The target was a NifU-like domain protein from Pseudonocardiaceae.

Target sequence: MTIDHTALEGLRAGLEADDYSMEVTEAGDRLEIRISAGPDACADCLVPKDMMRSVLHSALGVPEEQIDINYPDETLEPGGR

Starting nanobody (VHH), numbered sequentially along the chain: QVQLVESGGGPVEAGGSLRLSCAASGRTDGILLMAWFRQAPGKEREFLSVLNWDSGSTSIADSVKGRFTMSRDPAKITVYLQMNGLKPEDTAVYYCAARTFYRDPDSGEYVYRTDWGQGTQVTVSS

In silico complex, binder last:
Amino acid sequence: MTIDHTALEGLRAGLEADDYSMEVTEAGDRLEIRISAGPDACADCLVPKDMMRSVLHSALGVPEEQIDINYPDETLEPGGR
Amino acid sequence: QVQLVESGGGPVEAGGSLRLSCAASGRTDGILLMAWFRQAPGKEREFLSVLNWDSGSTSIADSVKGRFTMSRDPAKITVYLQMNGLKPEDTAVYYCAARTFYRDPDSGEYVYRTDWGQGTQVTVSS
Repeated sequence: MTIDHTALEGLRAGLEADDYSMEVTEAGDRLEIRISAGPDACADCLVPKDMMRSVLHSALGVPEEQIDINYPDETLEPGGR
Repeated sequence: QVQLVESGGGPVEAGGSLRLSCAASGRTDGILLMAWFRQAPGKEREFLSVLNWDSGSTSIADSVKGRFTMSRDPAKITVYLQMNGLKPEDTAVYYCAARTFYRDPDSGEYVYRTDWGQGTQVTVSS
């Protein structure tokens, strides 16, 4: 897939302002997003995943069903959905 | 950036209802999400509800599900929080937030930011 990396960096910078980091992996037609919380991360500033998929869709044009999101309090499974 | 003004707070008796409003102005063309939070004295800020601006769909926190609902008026660029069955535990300052994404025409860089209102006090008496 082709995504606008300038838009992606804007999203990353905005999350970093709330002390969240974002790791992006492109796997075929899927986009895997891993969000990690820093020590000063704003509690409850992460929206529900379906809303985050909508933000990513609006910003990057990737269909929501092709976006996988991992939030900080979830069990990490490499390559998992 | 977006300026947000909450209104509609105030005193209310337990079991009563209030409708909060949040009017957005400024750089509103980039709004993706609008949300309600609250913060009670001595507690962390609590997420209540979020609305997708394009679709109008909402998600609401389990703690208030069935009592609180969120809605919008796109012509006024305003969101609402309808609060029913209010309890003393709902006493808090209620905040509106907007999540925006836009390209700054001067720098060419994208901006992804959250702007917050000043809050409106809700006080529920027994």

All structures and binding outcomes described here were computed, and none was measured.

## Variant 1: Leu32 to Gln

Binder Leu32, in CDR1, which lay against Val55 and Ser58 on a target helix, was changed to Gln. With this edit, the binder was predicted to bind the target more loosely. Gln32 could not be placed reliably, but a polar amide probably suited Val55 less well than leucine did. The starting design remained the template, the best design so far and the basis for the next edit.

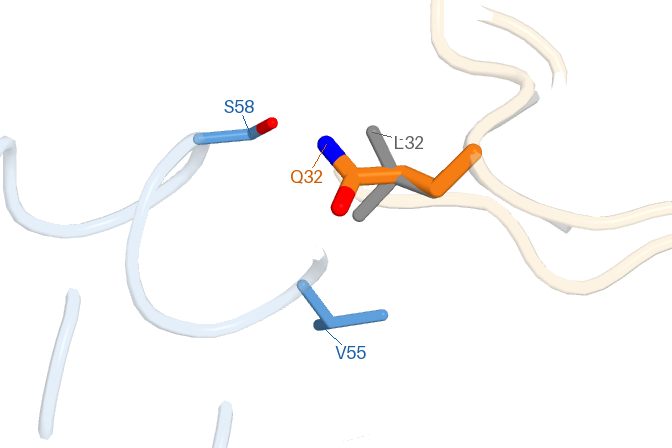
Leu32 to Gln beside target Val55 and Ser58, with the old side chain gray, the new one orange and target residues blue. Only one of the repeated predictions is pictured each time, with dashes for its possible hydrogen bonds; a bond that most other predictions lack is treated as absent in the text.

## Variant 2: Tyr110 to Val

In the binder's CDR3, Tyr110 hydrogen-bonded to target Asp4 and rested on Thr6 and Ala7. Once Tyr110 to Val was introduced, the design became a much weaker binder in the prediction. No dependable pose emerged, although valine presumably lacked both the reach and the hydroxyl needed to engage Asp4. The edit was dropped.

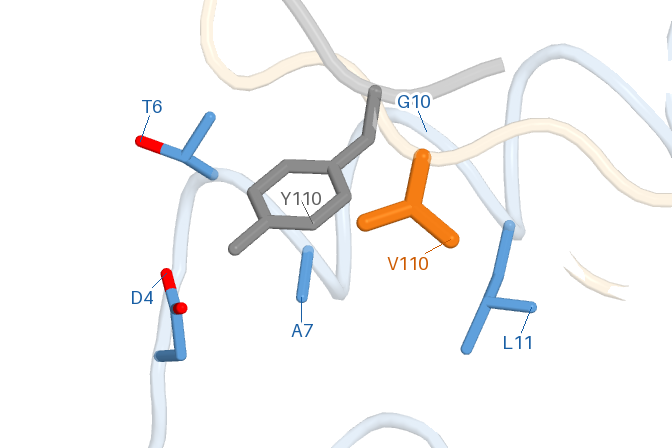
Tyr110 to Val, with target Asp4, Thr6, Ala7, Gly10 and Leu11.

## Variant 3: Phe101 to Leu

Binder Phe101, also in CDR3, touched the target's helical residues Ala7, Leu11 and Ala59. Introducing Phe101 to Leu lowered the binder's predicted affinity. The new contacts were uncertain, but leucine, though also hydrophobic, may have been too small to span this nonpolar patch. The template kept Phe101.

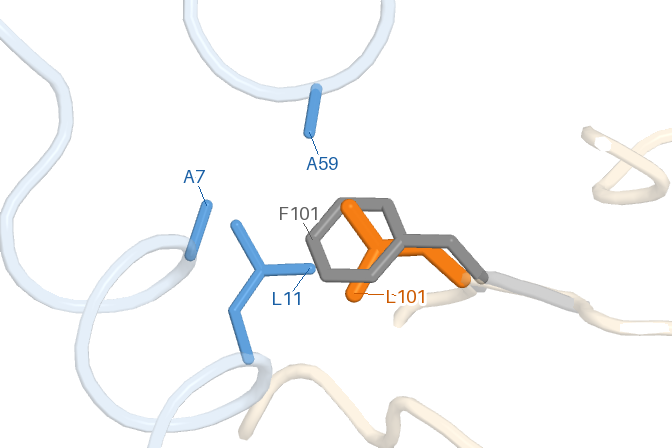
Phe101 to Leu, with target Ala7, Leu11 and Ala59.

## Variant 4: Phe101 to Leu and Tyr112 to Leu

Phe101 to Leu was combined with Tyr112 to Leu, which replaced a CDR3 ring lying on target Leu11, Gly14, Leu15 and Val55. Judged against the template, this variant's modelled hold on the target was far looser. Its binding geometry was unresolved. The drop exceeded that for Phe101 to Leu alone, suggesting that removing the second ring cost further hydrophobic packing. Neither edit was kept.

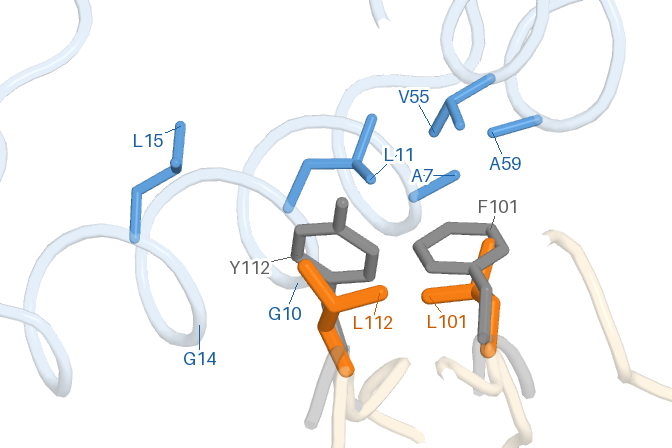
Phe101 to Leu and Tyr112 to Leu, with target residues including Ala7, Leu11, Leu15 and Val55.

## Variant 5: Ser59 to Lys

Binder Ser59, in CDR2, only grazed target Pro48 and Met51. After Ser59 to Lys, predicted binding to the target was reduced. The lysine had no trustworthy placement, but a long, positively charged side chain may have been a poor match for this part of the target. The template was unchanged.

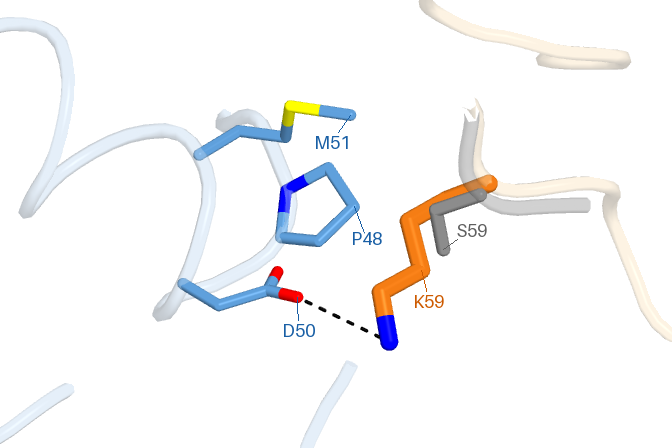
Ser59 to Lys, with target Pro48, Asp50 and Met51.

## Variant 6: Asp54 to Thr

Binder Asp54, a CDR2 residue with no lasting target contact, was changed to Thr. In short, the prediction was for worse binding. Threonine made no lasting contact either, so the contacts did not explain the result. Asp54 was retained.

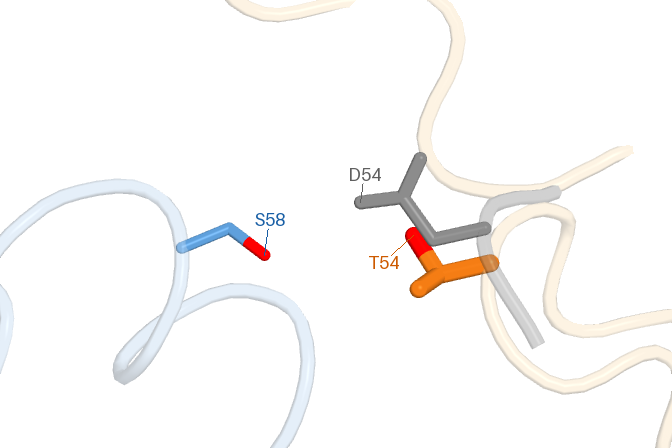
Asp54 to Thr, with target Ser58.

## Variant 7: Gly30 to Ser

Binder Gly30, in CDR1, had no consistent contact with the target. With Gly30 to Ser in place, the binder was predicted to bind more tightly. Ser30 likewise formed no stable contact, but the binder's framework residue Phe37 gained one with target Cys45. Serine allows less backbone freedom than glycine and may have helped indirectly by steadying the loop. This variant became the template.

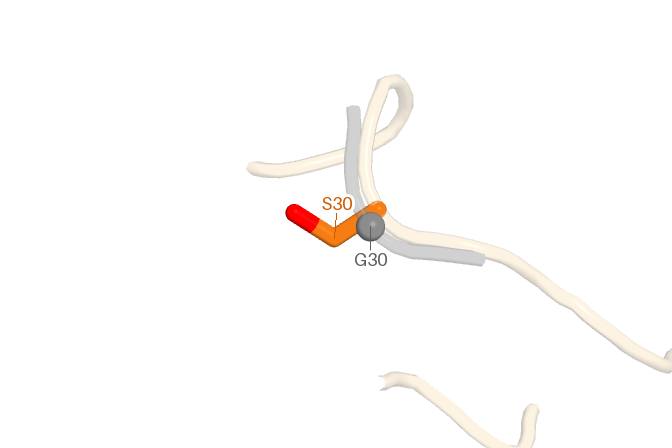
Gly30 to Ser, with no target residue near enough to be drawn.

## Variant 8: Ser59 to Asp and Tyr112 to Phe

Binder Ser59, at the fringe of target Pro48 and Met51, became Asp, while Tyr112, on target Leu11, Gly14, Leu15 and Val55, became Phe. Once both edits were introduced, the design was computed to be a tighter binder.

Asp59 leaned on Pro48 and formed a salt bridge with target Arg81. Phe112 preserved the tyrosine's contacts, suggesting that this nonpolar patch had no need of a hydroxyl. Elsewhere, binder Val50 met target Val47, and the hydrogen bond from binder Phe47 to target Asp44 became backbone-to-backbone. Neither edit could be credited alone, and both were carried forward.

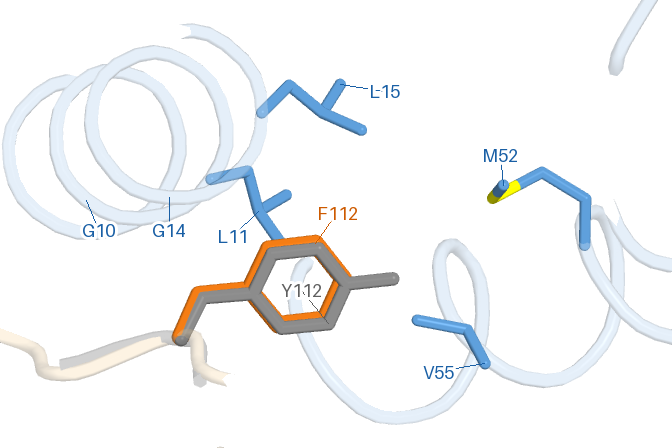
Tyr112 to Phe, with target Gly10, Leu11, Gly14, Leu15, Met52 and Val55.

## Variant 9: Leu32 to Ser

Binder Leu32 still sat against target Val55 and Ser58. Introducing Leu32 to Ser sharply lowered the expected affinity. No reliable structure resulted, but this outcome and the earlier one with glutamine suggested that the helix surface favored a hydrophobic partner over a polar one. Leu32 stayed.

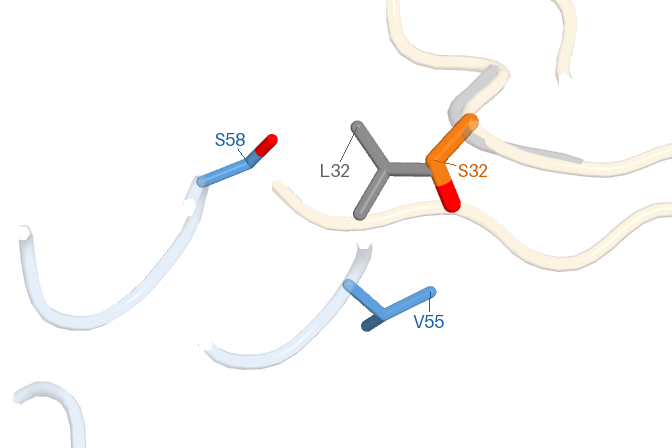
Leu32 to Ser, with target Val55 and Ser58.

## Variant 10: Tyr110 to Pro

Binder Tyr110, the partner of target Asp4, Thr6 and Ala7, was changed to Pro. Compared with the template, the variant's predicted grip was much looser. Its contacts could not be assigned with confidence. Proline cannot supply tyrosine's hydrogen bond, and its constrained backbone may also have distorted CDR3. The edit was discarded.

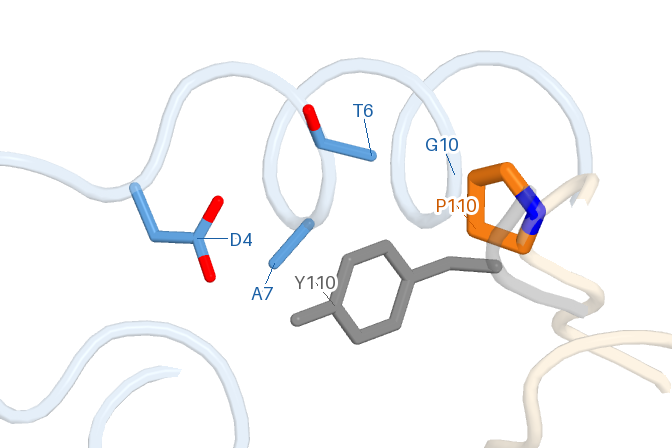
Tyr110 to Pro, with target Asp4, Thr6, Ala7 and Gly10.

## Variant 11: Phe112 to Leu

Binder Phe112 covered target Leu11, Gly14, Leu15 and Val55. After Phe112 to Leu, computed binding was greatly reduced. Leucine still reached Leu11 and Gly14 but lost Leu15 and Val55. Binder Leu32 also left target Ser58, while binder Phe47 lost target Pro48 and traded its hydrogen bond to Asp44 for simple packing. A broad, flat ring was probably needed to lie over Gly14 and link the two helices. The template kept Phe112.

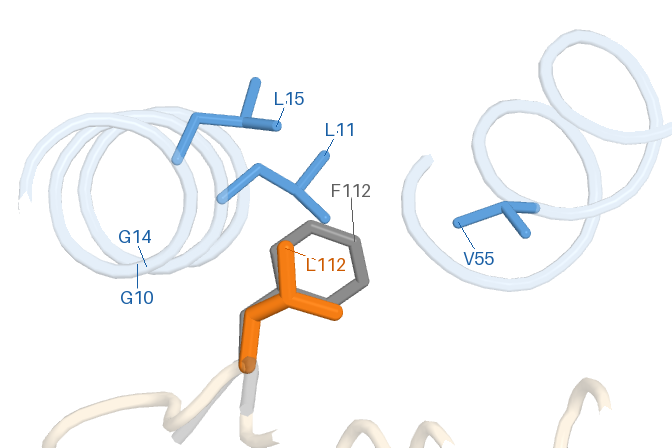
Phe112 to Leu, with target Gly10, Leu11, Gly14, Leu15 and Val55.

## Variant 12: Thr114 to Arg

Binder Thr114, in CDR3, which only brushed target Asp18, was changed to Arg. Put briefly, better binding was predicted. Arg114 formed a salt bridge with Asp18, already the partner of binder Arg99 in the starting design. Its length and positive charge probably let it engage a carboxylate that threonine could hardly reach. The edit entered the template.

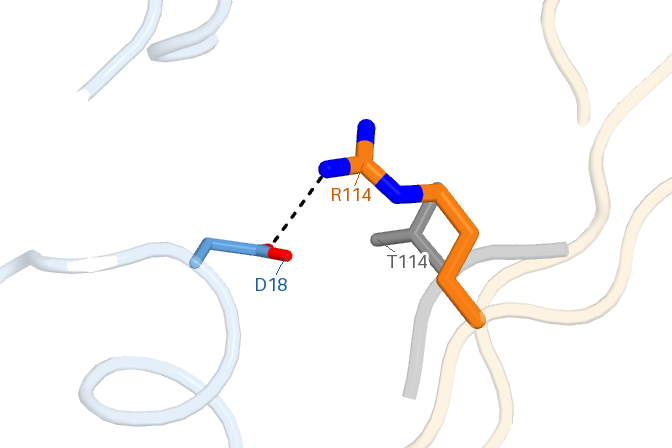
Thr114 to Arg, with target Asp18.

## Variant 13: Asp59 to Ile

In the current template, binder Asp59 touched target Pro48 but no longer showed the salt bridge with Arg81. With Asp59 to Ile in place, the binder was modelled as binding more tightly. Isoleucine kept the Pro48 contact and added target Met51. Its branched hydrocarbon side chain likely matched these nonpolar residues better than a carboxylate did. Ile59 was carried forward.

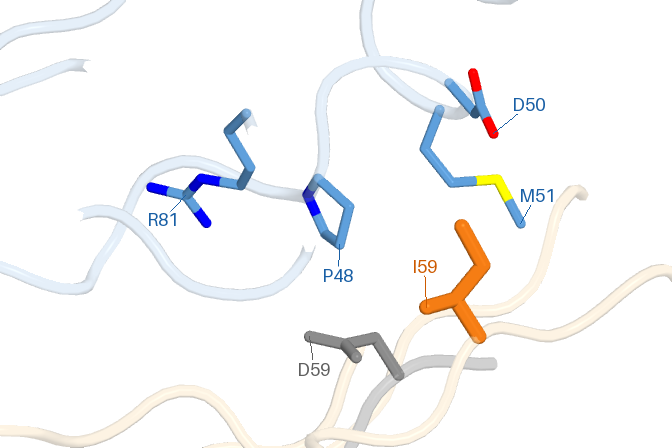
Asp59 to Ile, with target Pro48, Asp50, Met51 and Arg81.

## Variant 14: Phe101 to Leu

Binder Phe101 still spanned target Ala7, Leu11 and Ala59. Once Phe101 to Leu was introduced into this later template, the design became a far weaker predicted binder. Leucine held only Ala59. The loss of Ala7 and Leu11 supported the earlier inference that the patch required the reach of the ring. Phe101 was retained.

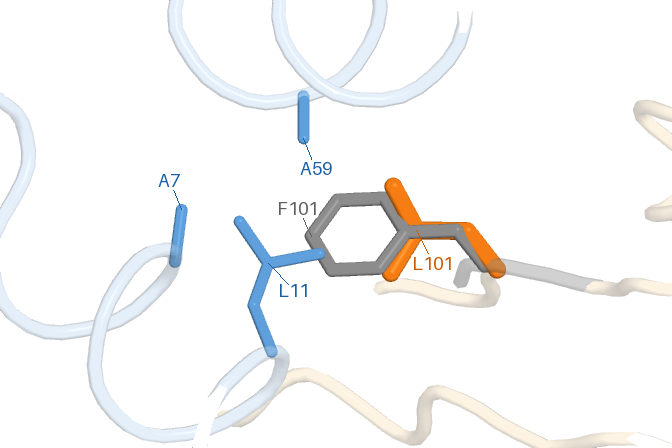
Phe101 to Leu, beside target Ala7, Leu11 and Ala59.

## Variant 15: Arg114 to Thr

Besides its salt bridge with target Asp18, binder Arg114 now lay against target Cys45 and hydrogen-bonded to its backbone. Introducing Arg114 to Thr, a reversion, lowered the computed affinity. Threonine made only glancing contact with Asp18, and the binder's framework residue Arg45 also lost touch with Cys45. Arg114 thus appeared to link the acidic helix residue with the nearby target loop, and it stayed in the template.

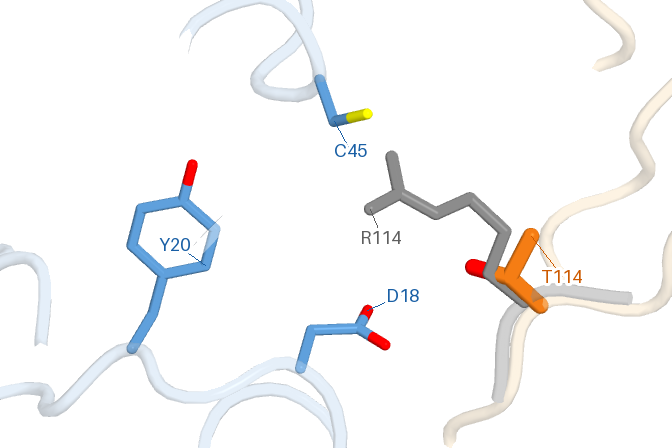
Arg114 to Thr, with target Asp18, Tyr20 and Cys45.

## Variant 16: Leu33 to Tyr and Asn52 to Trp

Binder Leu33, in CDR1, which contacted target Val47, Met51 and Val55, became Tyr. Binder Asn52, in CDR2, which touched target Met51 and hydrogen-bonded to Ser54, became Trp. Relative to the template, the predicted hold was far looser.

Tyr33 kept the same partners, and Trp52 spread across target Met51, Ser54, Val55 and Ser58 without the hydrogen bond. Binder Leu32 lost target Ser58, Phe101 lost target Ala7, and Phe47 lost its hydrogen bond to target Asp44. The added bulk may have pried the surrounding interface apart, although the two edits' effects could not be separated. Both were dropped.

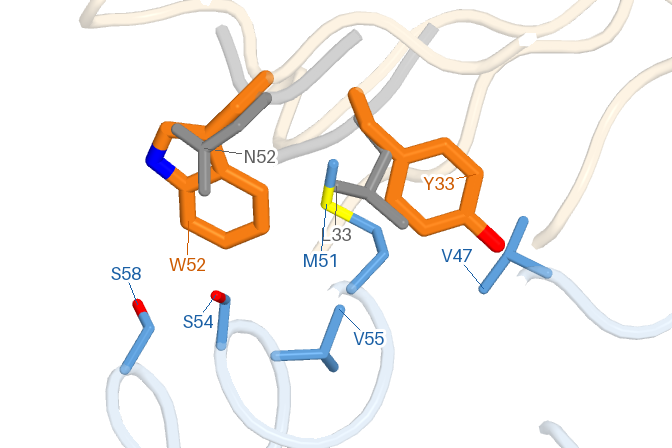
Leu33 to Tyr and Asn52 to Trp, with target Val47, Met51, Ser54, Val55 and Ser58.

## Variant 17: Tyr110 to Leu

Binder Tyr110 still bonded to target Asp4 and lay over Thr6 and Ala7. After Tyr110 to Leu, predicted binding fell steeply. Leucine touched target Ala7 and Ala59, without the hydrogen bond, and the binder shifted. Binder Leu32 moved from target Val55 and Ser58 to Met51, Leu33 exchanged Val55 for Pro48, and Phe101 picked up Val55. Taken with the valine and proline variants, this suggested that tyrosine helped fix the binder's orientation. The edit was not kept.

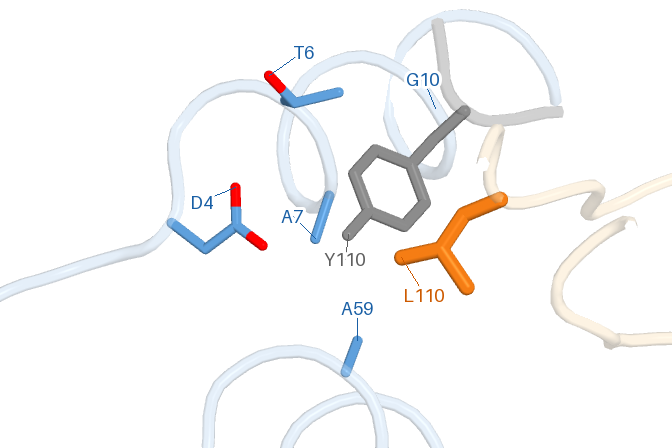
Tyr110 to Leu, with target Asp4, Thr6, Ala7, Gly10 and Ala59.

## Final design

The best design overall was variant 13: QVQLVESGGGPVEAGGSLRLSCAASGRTDSILLMAWFRQAPGKEREFLSVLNWDSGSTIIADSVKGRFTMSRDPAKITVYLQMNGLKPEDTAVYYCAARTFYRDPDSGEYVFRRDWGQGTQVTVSS

It carried Gly30 to Ser, Ser59 to Ile (by way of Asp), Tyr112 to Phe and Thr114 to Arg. It was predicted to bind far better than the starting design, through a confidently modelled interface.

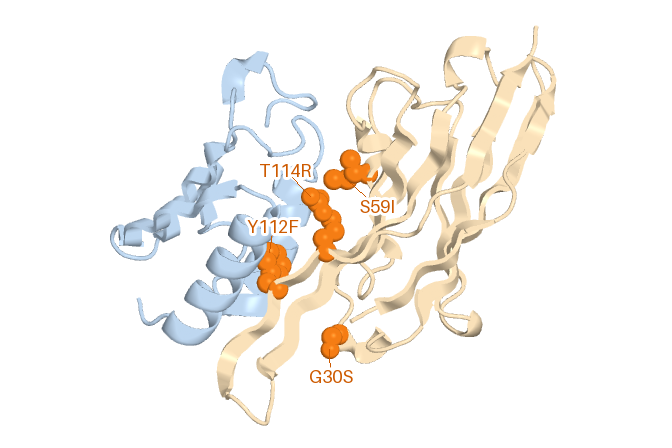
The final complex, with the target pale blue, the binder pale orange and the side chains that differ from the start as orange spheres.

## What the predictions favored

Against the target's helices, the predictions favored aromatic CDR3 residues: Phe101 and Phe112 on the nonpolar surface around target Leu11, and Tyr110 hydrogen-bonded to target Asp4. Aliphatic binder residues Leu32, Leu33, Val50 and Ile59 covered target Val47, Pro48, Met51 and Val55, with binder Asn52 bonding to target Ser54. Target Asp18 was matched by the long, positive side chains of Arg99 and Arg114. The binder's framework residues Phe37, Arg45, Phe47 and Trp116 held the target loop around Asp44 and Cys45, although these, like Val50 and Arg99, were never varied. Serine was preferred to glycine at binder position 30 despite making no steady contact.

The predictions argued against smaller, nonaromatic residues at binder positions 101, 110 and 112, polar residues at 32, lysine at 59, threonine at 54 or 114, and bulky rings at 33 and 52 together.